# A nanobody against the helical face of a Dabb family protein

A glutamine stood on the helical face of a Dabb family protein from Saccharopolyspora, just where the CDR2 and CDR3 loops of a nanobody met. Beside it lay arginines and a patch of small alanines. Every structure and binding outcome described here was computed, and none was measured.

Target sequence: MKHRVHPQDGEVLMTLQHVVAFRFGNEPTDDQLAEMRAGIESLTTIGEARTIRFGPDLTGQRTRGYSHLLLMEFDDEQSLQRYQRDPVHQRFAAWIAAHDVTLLVFDYHLDDRTIIWPKD

Starting nanobody: QVQLVESGGGLVQAGDSLRLSCAASGRFLSDVVVAWFRQAPGKEREFVAAIFWSDGSAYYADSVRGRFTISKDNAKNTVNLRMNSLKSEDTAIYYCAAHDLSYGFYGLGPDDMQYWGQGTQVTVSS

Folding the sequences together gives this model.
């Protein structure tokens, strides 16, 4: 079992979590899913995100039609804004708009108050 | 504080061309994205094209790429949409929309736009 590191000890887990869910207006083709994945991978070239995680929903239950999730970590709001303004991100946003994809977006800070540790 | 007014709509035949204009007032456009959306009867608003004002980068929905051209005029503070080879499927109310990028940039969907024009009707008869 992996133990989590408390942020008090140096390398800080105090990050901005950028959470994006994707809902397609029509069932996507395999080619469209490949294009989307390539677009997501291109976001790594911007250099602002600490981590990028992307994948499909497992069960289809309680998703309200959203099928894919993107999770990104940034140092702070300024880092998120630089990422959003980068031309690579603009091109991905245009692809999303061109393919009738609806987004649901949450941004929150990961800090001591948002981490809920299991009891021993 | 941007006010947007569309013009140039009308009735045309399939294969014709039409030019829409979106005039901005209230302040000069600088760090914004301006987009055209359209809404056909019984459908949701859909993205057509966008232009980023600062560098002129333009993006298009697949259904219009190669037929439509979005452009800006800094002096007139306007954005234009030239629509060539019109099809009956292009019949819709066309809306100009804009978003001030100083508030961040999440996407080019209808929910991402701060300012909306009243719309102009384009009807393409077969």
């Amino acid at each position: 079992m992996k133990h989590r590191v408390h942020p008090q000890d140096g390398e800080v887990l105090m990050t901005l979590q950028h959470v994006v869910a994707f809902r397609f207006g029509n069932e996507p083709t395999d080619d469209q899913l490949a294009e989307m994945r390539a677009g997501i991978e291109s976001l790594t070239t911007i250099g602002e995100a600490r981590t990028i995680r992307f994948g499909p929903d497992l069960t289809g239950q309680r998703t309200r039609g959203y099928s894919h999730l993107l999770l990104m970590e940034f140092d702070d709001e300024q880092s998120l804004q630089r990422y959003q303004r980068d031309p690579v991100h603009q091109r991905f946003a245009a692809w999303i708009a061109a393919h009738d994809v609806t987004l649901l977006v949450f941004d929150y800070h990961l800090d001591d108050r948002t981490i809920i540790w299991p009891k021993d | 504080q941007v006010q947007l007014v569309e013009s140039g709509g009308g009735l045309v035949q399939a294969g014709d061309s039409l030019r829409l204009s979106c005039a901005a007032s209230g302040r000069f456009l600088s760090d914004v994205v301006v987009a055209w959306f359209r809404q056909a009867p019984g459908k949701e608003r859909e993205f057509v094209a966008a232009i980023f004002w600062s560098d002129g980068s333009a993006y298009y929905a697949d259904s219009v790429r190669g037929r439509f051209t979005i452009s800006k005029d800094n002096a007139k503070n306007t954005v234009n949409l030239r629509m060539n080879s019109l099809k009956s499927e292009d019949t819709a109310i066309y809306y100009c929309a804009a978003h001030d990028l100083s508030y961040g940039f999440y996407g080019l969907g209808p929910d991402d736009m701060q300012y909306w024009g009243q719309g102009t009707q384009v009807t393409v008869s077969s």

Numbering runs sequentially along each chain, without an antibody scheme. The glutamine was target Q90, touched by binder F52 and Y59 from CDR2 and F105 from CDR3. Binder D31 formed a salt bridge with target R85, while framework F47 rested on target A97 and A98. Each design added mutations to the template, meaning the best design so far.

## CDR3 and the neighbouring loops

The L101R+L108V design was examined for binding, and the prediction was a loss relative to the template. In CDR3, L101 had lain against target R85, whereas the arginine hydrogen-bonded to target Q90. V108 kept the leucine's contact with target A94. The pose shifted, and binder F105 lost its backbone hydrogen bond to target Q84 and its packing on H89 and Q90. Repulsion between the new arginine and target R85 may have contributed, though neither mutation was isolated.

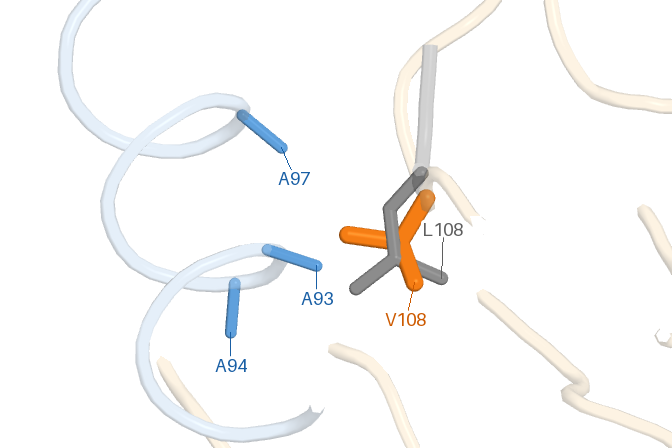
L108V is shown near target A93, A94 and A97, with the old side chain gray, the new one orange and target residues blue. Only one of the repeated predictions is pictured each time, with dashes for its possible hydrogen bonds; the text goes by what most predictions agree on, which may be fewer bonds.

For D31Y+L101Q, the computed call was affinity-reducing. In CDR1, the tyrosine lacked the charge for D31's salt bridge to target R85 and found no lasting contact. Q101 only grazed target R85 and Q90. Both mutations therefore loosened the hold on the same arginine.

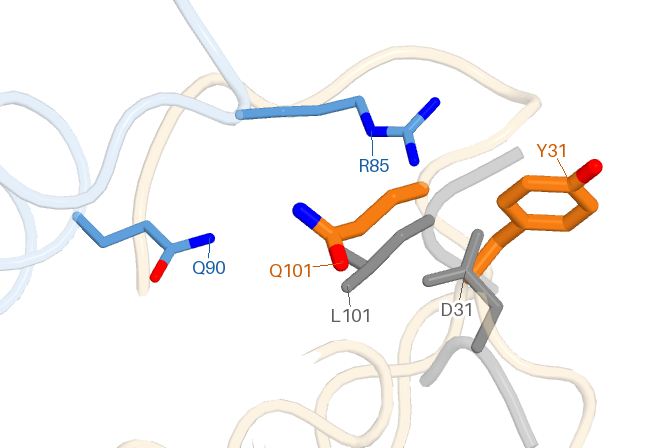
D31Y and L101Q are shown with target R85 and Q90.

In the modelled complex, F52R+L108I was a strongly affinity-reducing change. F52 had rested on target Q90 and L108 on target A94, but the mutant could not be placed reliably, so its contacts were unknown. An arginine near target R91 would plausibly be unwelcome, although that remained conjecture.

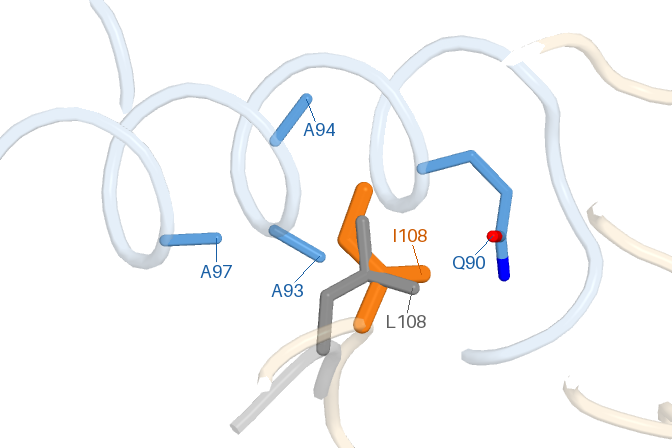
L108I is shown with target Q90, A93, A94 and A97.

With Y106P in CDR3, predicted affinity fell sharply. The tyrosine had packed on target H18 and V105 and hydrogen-bonded to target D107, while proline merely brushed target Q84. Binder F105 also lost its hydrogen bond to target Q84 and its contact with H89, suggesting that proline's constrained backbone disturbed its neighbour.

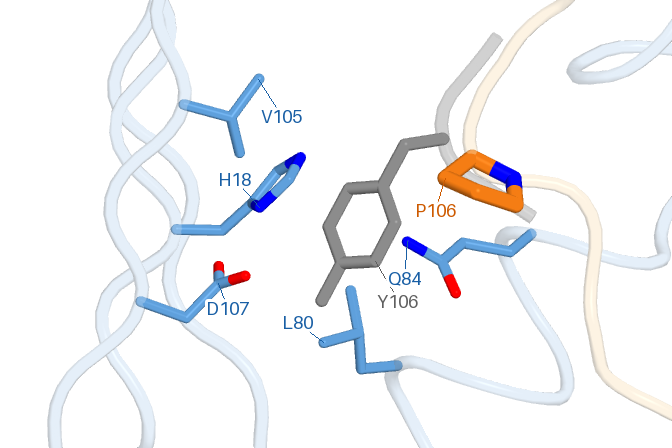
Y106P is shown with target H18, L80, Q84, V105 and D107.

When F52Q+L101Y was examined, the prediction was a large loss. The mutations replaced the ring on target Q90 with a polar amide and put a bulkier residue where leucine had met target R85. No dependable pose emerged, so contacts could not explain the result.

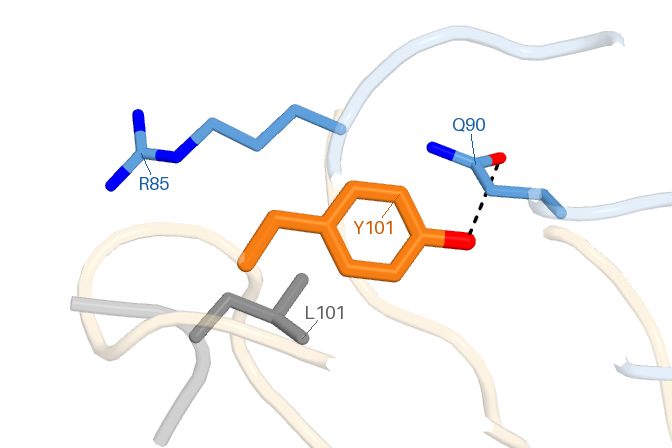
L101Y is shown with target R85 and Q90.

The computed call for L101F+F105Y was strongly affinity-reducing. F101 kept the contact with target R85 and added Q90. However, F105 had been lodged among target Q84, H89, Q90 and A93, and Y105 only skimmed Q84. Binder D31's salt bridge also vanished. The snug site may have had little room for a hydroxyl, or the larger residue at binder position 101 may have displaced the loop.

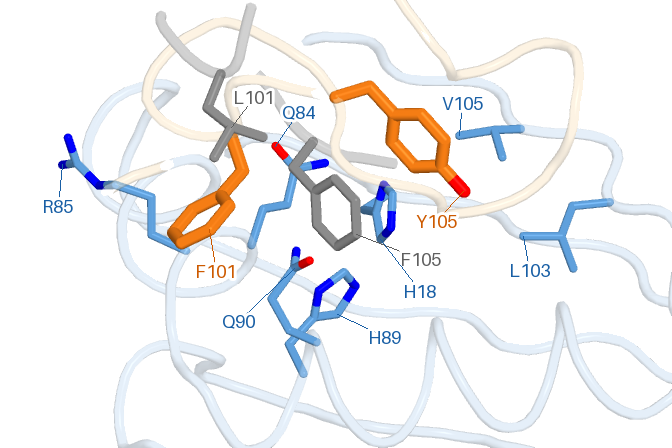
L101F and F105Y are shown with target residues including Q84, R85, H89 and Q90.

In complex with the target, F105Y+Y106W was predicted to be a strongly affinity-reducing change. Y105 retained packing on target Q84, Q90 and A93, but lost H89 and the backbone hydrogen bond. W106 lay against target H18, Q84 and D107, without the tyrosine's hydrogen bond to D107 or its contact with target V105. Binder D31's salt bridge went too. The larger rings still reached the target, but apparently at the expense of polar pairings.

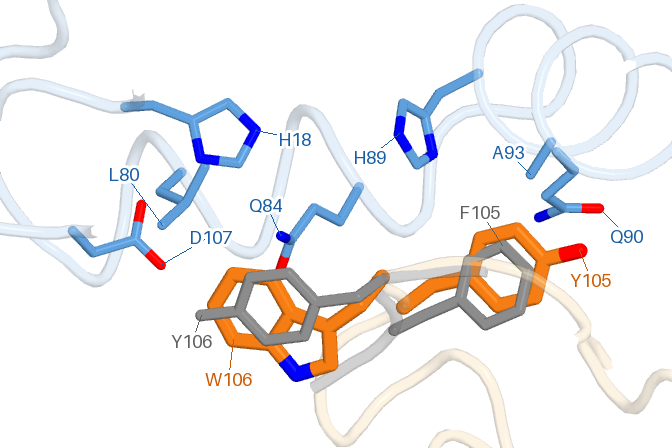
F105Y and Y106W are shown with target residues including H18, Q84, H89, Q90 and D107.

With L101P+S102A in CDR3, predicted affinity rose, and this design became the template. P101 packed on target Q90 in place of R85, and A102 lightly touched R85, where serine had made no lasting contact. The pose shifted so that binder F52 gained target R91 and A94, and binder D55 formed a salt bridge with R91.

The gain came despite losing binder D31's salt bridge, F105's backbone hydrogen bond and Y106's contact with target V105. Proline restricts backbone shape and may have settled CDR3 so that CDR2 fitted more closely, but the two mutations shared the credit.

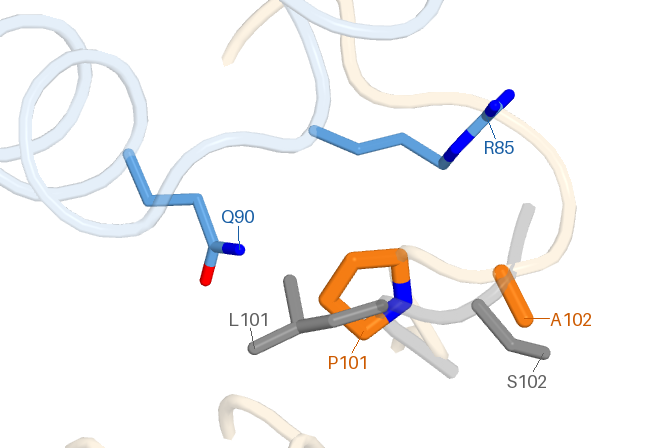
L101P and S102A are shown with target R85 and Q90, with the old binder laid onto the new pose.

## The alanine patch and the surface around target R91

Binding was examined for A102G+L108A, and the prediction was a large loss against the new template. G102, like alanine, hardly reached target R85. A108 only skimmed target A93, A94 and A97, where leucine had packed on A94. Binder Y106 gained a hydrogen bond to target D107, but F105 left target Q90 and A93, and framework D62 lost its backbone hydrogen bond with target A98. Alanines offer little protruding surface, so the binder probably had to supply the reach.

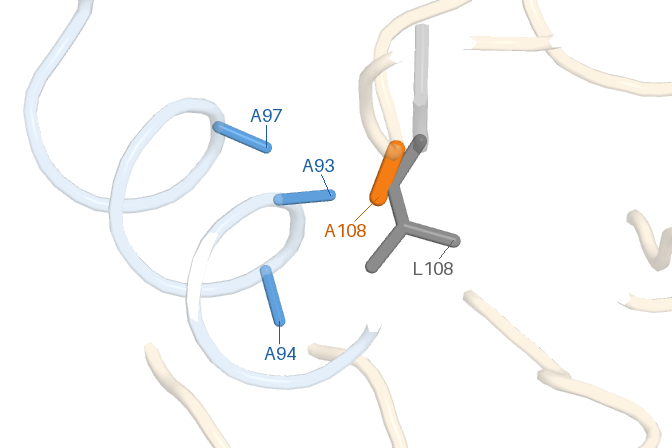
L108A is shown with target A93, A94 and A97.

For F52A+S57W in CDR2, the computed call was strongly affinity-reducing. A52 scarcely met target Q90, while W57, replacing a serine that had grazed R91, took over the phenylalanine's partners, target Q90, R91 and A94. Binder F105 and Y106 recovered some earlier contacts, but Y59 lost target R91, P101 lost target Q90, and D62 lost its backbone bond. Covering the same residues from another position was apparently no substitute.

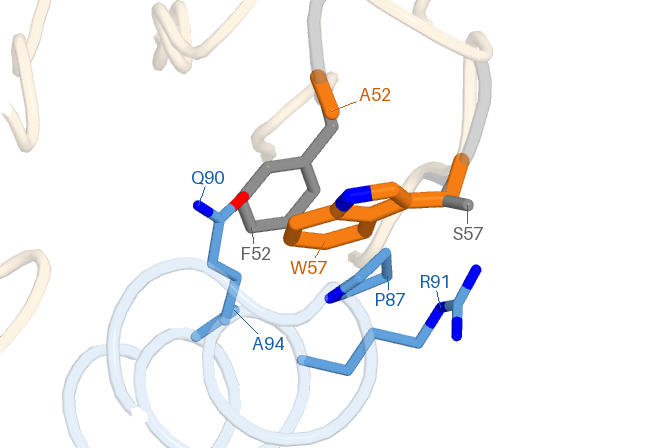
F52A and S57W are shown with target P87, Q90, R91 and A94, with the old binder laid onto the new pose.

In the modelled complex, A102K+L108A was a strongly affinity-reducing change. K102 made only glancing contact with target R85, as alanine had, and brought a like charge near it. A108 still met target A94, yet binder F105 again came away from target Q90 and A93. The recurrence suggested that L108 helped seat F105, although these paired mutations could not establish it.

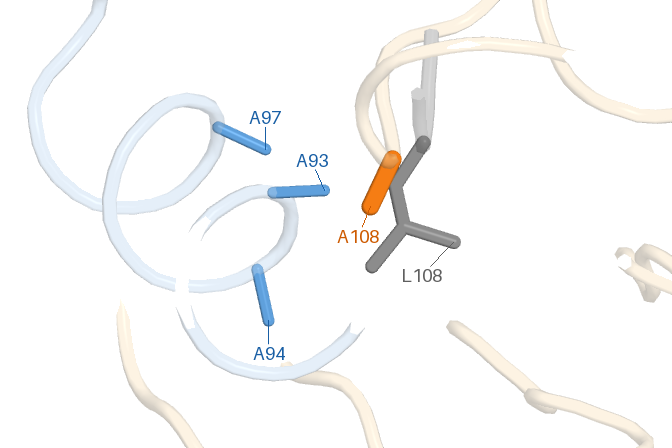
L108A is shown beside target A93, A94 and A97.

With A102S+Y106G, predicted affinity fell. S102 stayed at the margin of target R85. In this template Y106 had packed on target Q84, and glycine only brushed Q84, H89 and A93. Binder L108 picked up target A93, but F105 lost both A93 and Q90. Removing the ring and freeing the backbone may have loosened this stretch of CDR3.

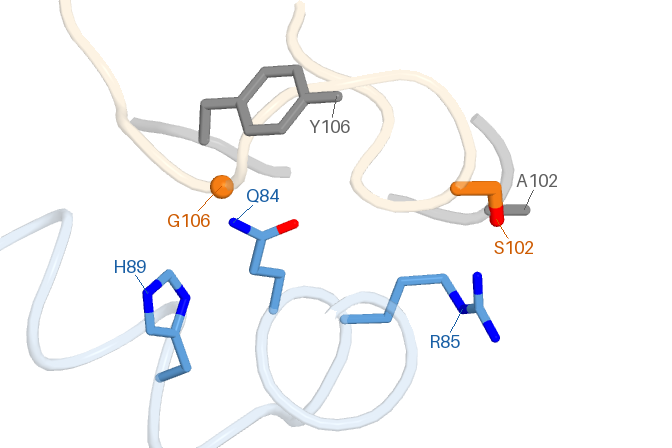
A102S and Y106G are shown with target Q84, R85 and H89.

## Around target Q90 and A94

F52L was examined on its own, and the prediction was a large loss. Leucine held target Q90 but gave up R91 and A94, and binder P101 lost Q90. New contacts from binder W53 and S54 to target Q90, and from Y106 to target H18, did not compensate. Hydrophobicity alone seemed insufficient here, probably because a broad, flat ring was needed to span the helix surface.

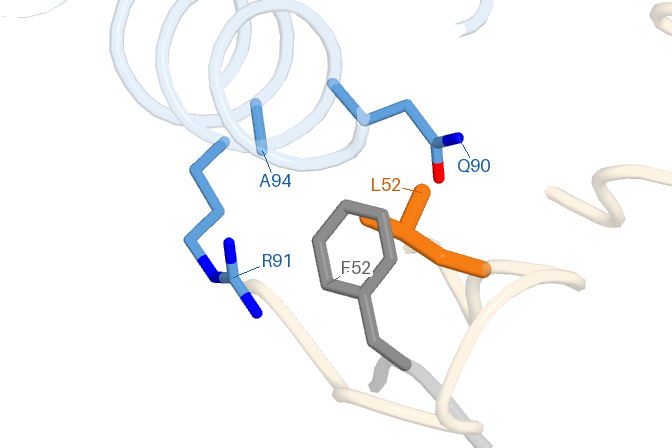
F52L is shown with target Q90, R91 and A94.

The computed call for H99K in the binder's CDR3 was affinity-reducing. Neither histidine nor lysine kept a steady hold on the target. Binder A102 moved against target R85, while F105 lost target Q90 and A93. Direct contacts at the mutated position did not explain the outcome, which may have reflected a change in loop shape.

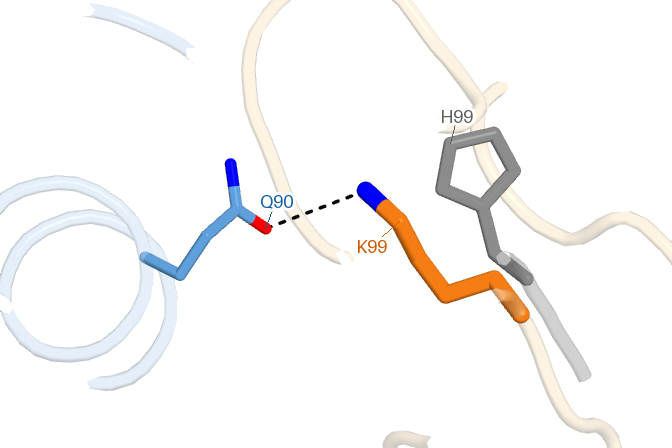
Binder H99K is shown with target Q90.

In complex with the target, F52I+Y106N was predicted to be a strongly affinity-reducing change. I52 kept target Q90 and R91 but missed A94. N106 exchanged the tyrosine's packing on target Q84 for a hydrogen bond and touched target V105. Binder P101 and L108 gained target R85 and A93, respectively. Despite these additions, the result agreed with F52L in suggesting that an aliphatic side chain could not replace the ring, though Y106N may have contributed.

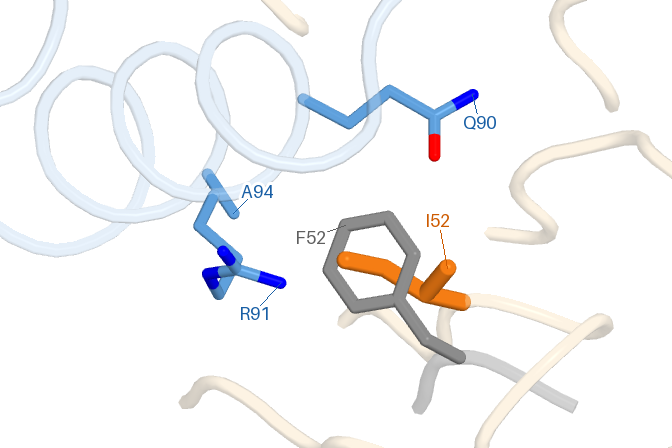
F52I is shown with target Q90, R91 and A94.

With L108V alone, predicted affinity fell steeply. Valine kept target A94 and added A93, and binder H99 gained a hydrogen bond to target Q90, but F105 lost target A93. These small changes did not fully explain so large a drop. The shorter side chain, branched close to the backbone, may have supported the loop less well than leucine.

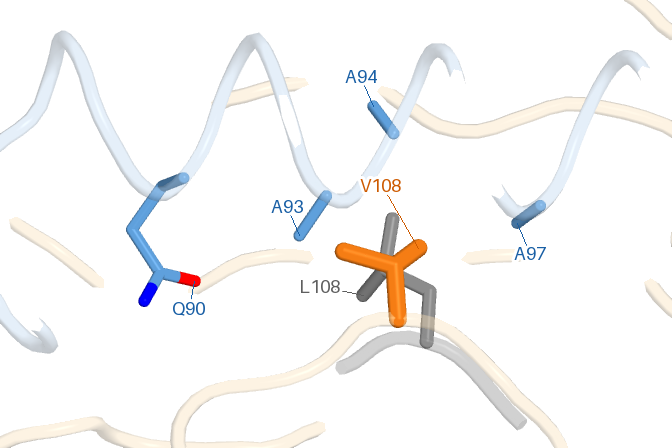
L108V is shown with target Q90, A93, A94 and A97.

When V33I in CDR1 was examined, the prediction was a gain, and it became the template. Valine had made no lasting contact, and isoleucine only just reached target Q90. More changed elsewhere: binder F105 gained packing on target Q84 and R85, and binder D62 hydrogen-bonded to target H99. The extra carbon may have filled space between the loops and helped seat them.

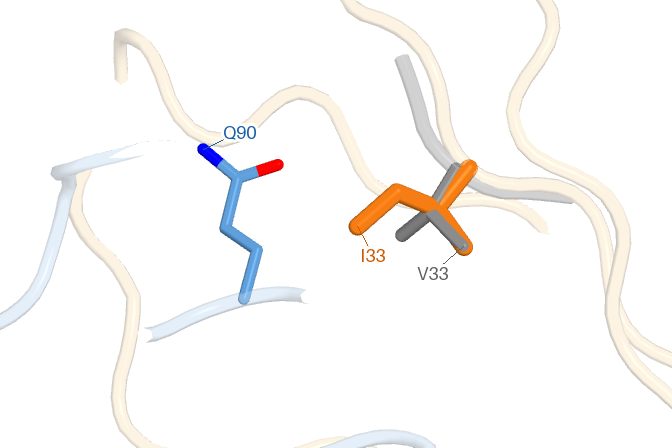
V33I is shown with target Q90.

## The whole interface

The best design was V33I+L101P+S102A, which was predicted to bind far better than the starting nanobody and had a confidently modelled interface.

Final nanobody: QVQLVESGGGLVQAGDSLRLSCAASGRFLSDVIVAWFRQAPGKEREFVAAIFWSDGSAYYADSVRGRFTISKDNAKNTVNLRMNSLKSEDTAIYYCAAHDPAYGFYGLGPDDMQYWGQGTQVTVSS

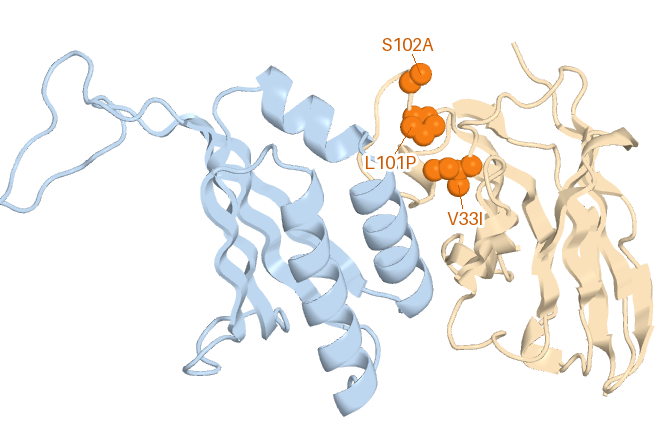
The final complex is shown with the target pale blue, the binder pale orange and side chains that differ from the start as orange spheres.

The predictions favored a binder that laid nonpolar side chains along the helices around target Q90. Phenylalanine suited binder position 52, spanning target Q90, R91 and A94, and position 105, among target Q84, R85, H89, Q90 and A93. Leucine was preferred at binder position 108 over target A94, and tyrosine at 106 beside target Q84. Binder F47 and Y59, never varied, extended the aromatic cover to target W95, A97 and A98.

Acidic residues provided the polar anchors in the final model, with binder D55 pairing with target R91 and binder D62 bonding to target Q32, A98 and H99. The favored mutations were compact and nonpolar: proline and alanine together at binder positions 101 and 102, and isoleucine at 33.

The predictions argued against removing the ring at binder position 52, shortening L108 or putting proline at 106. Designs that added positive charge or replaced F105 with tyrosine also fared worse, though mostly with other mutations present. New contacts were poor guides on their own, and seldom accompanied a predicted gain unless F52 and F105 both stayed seated on the helices.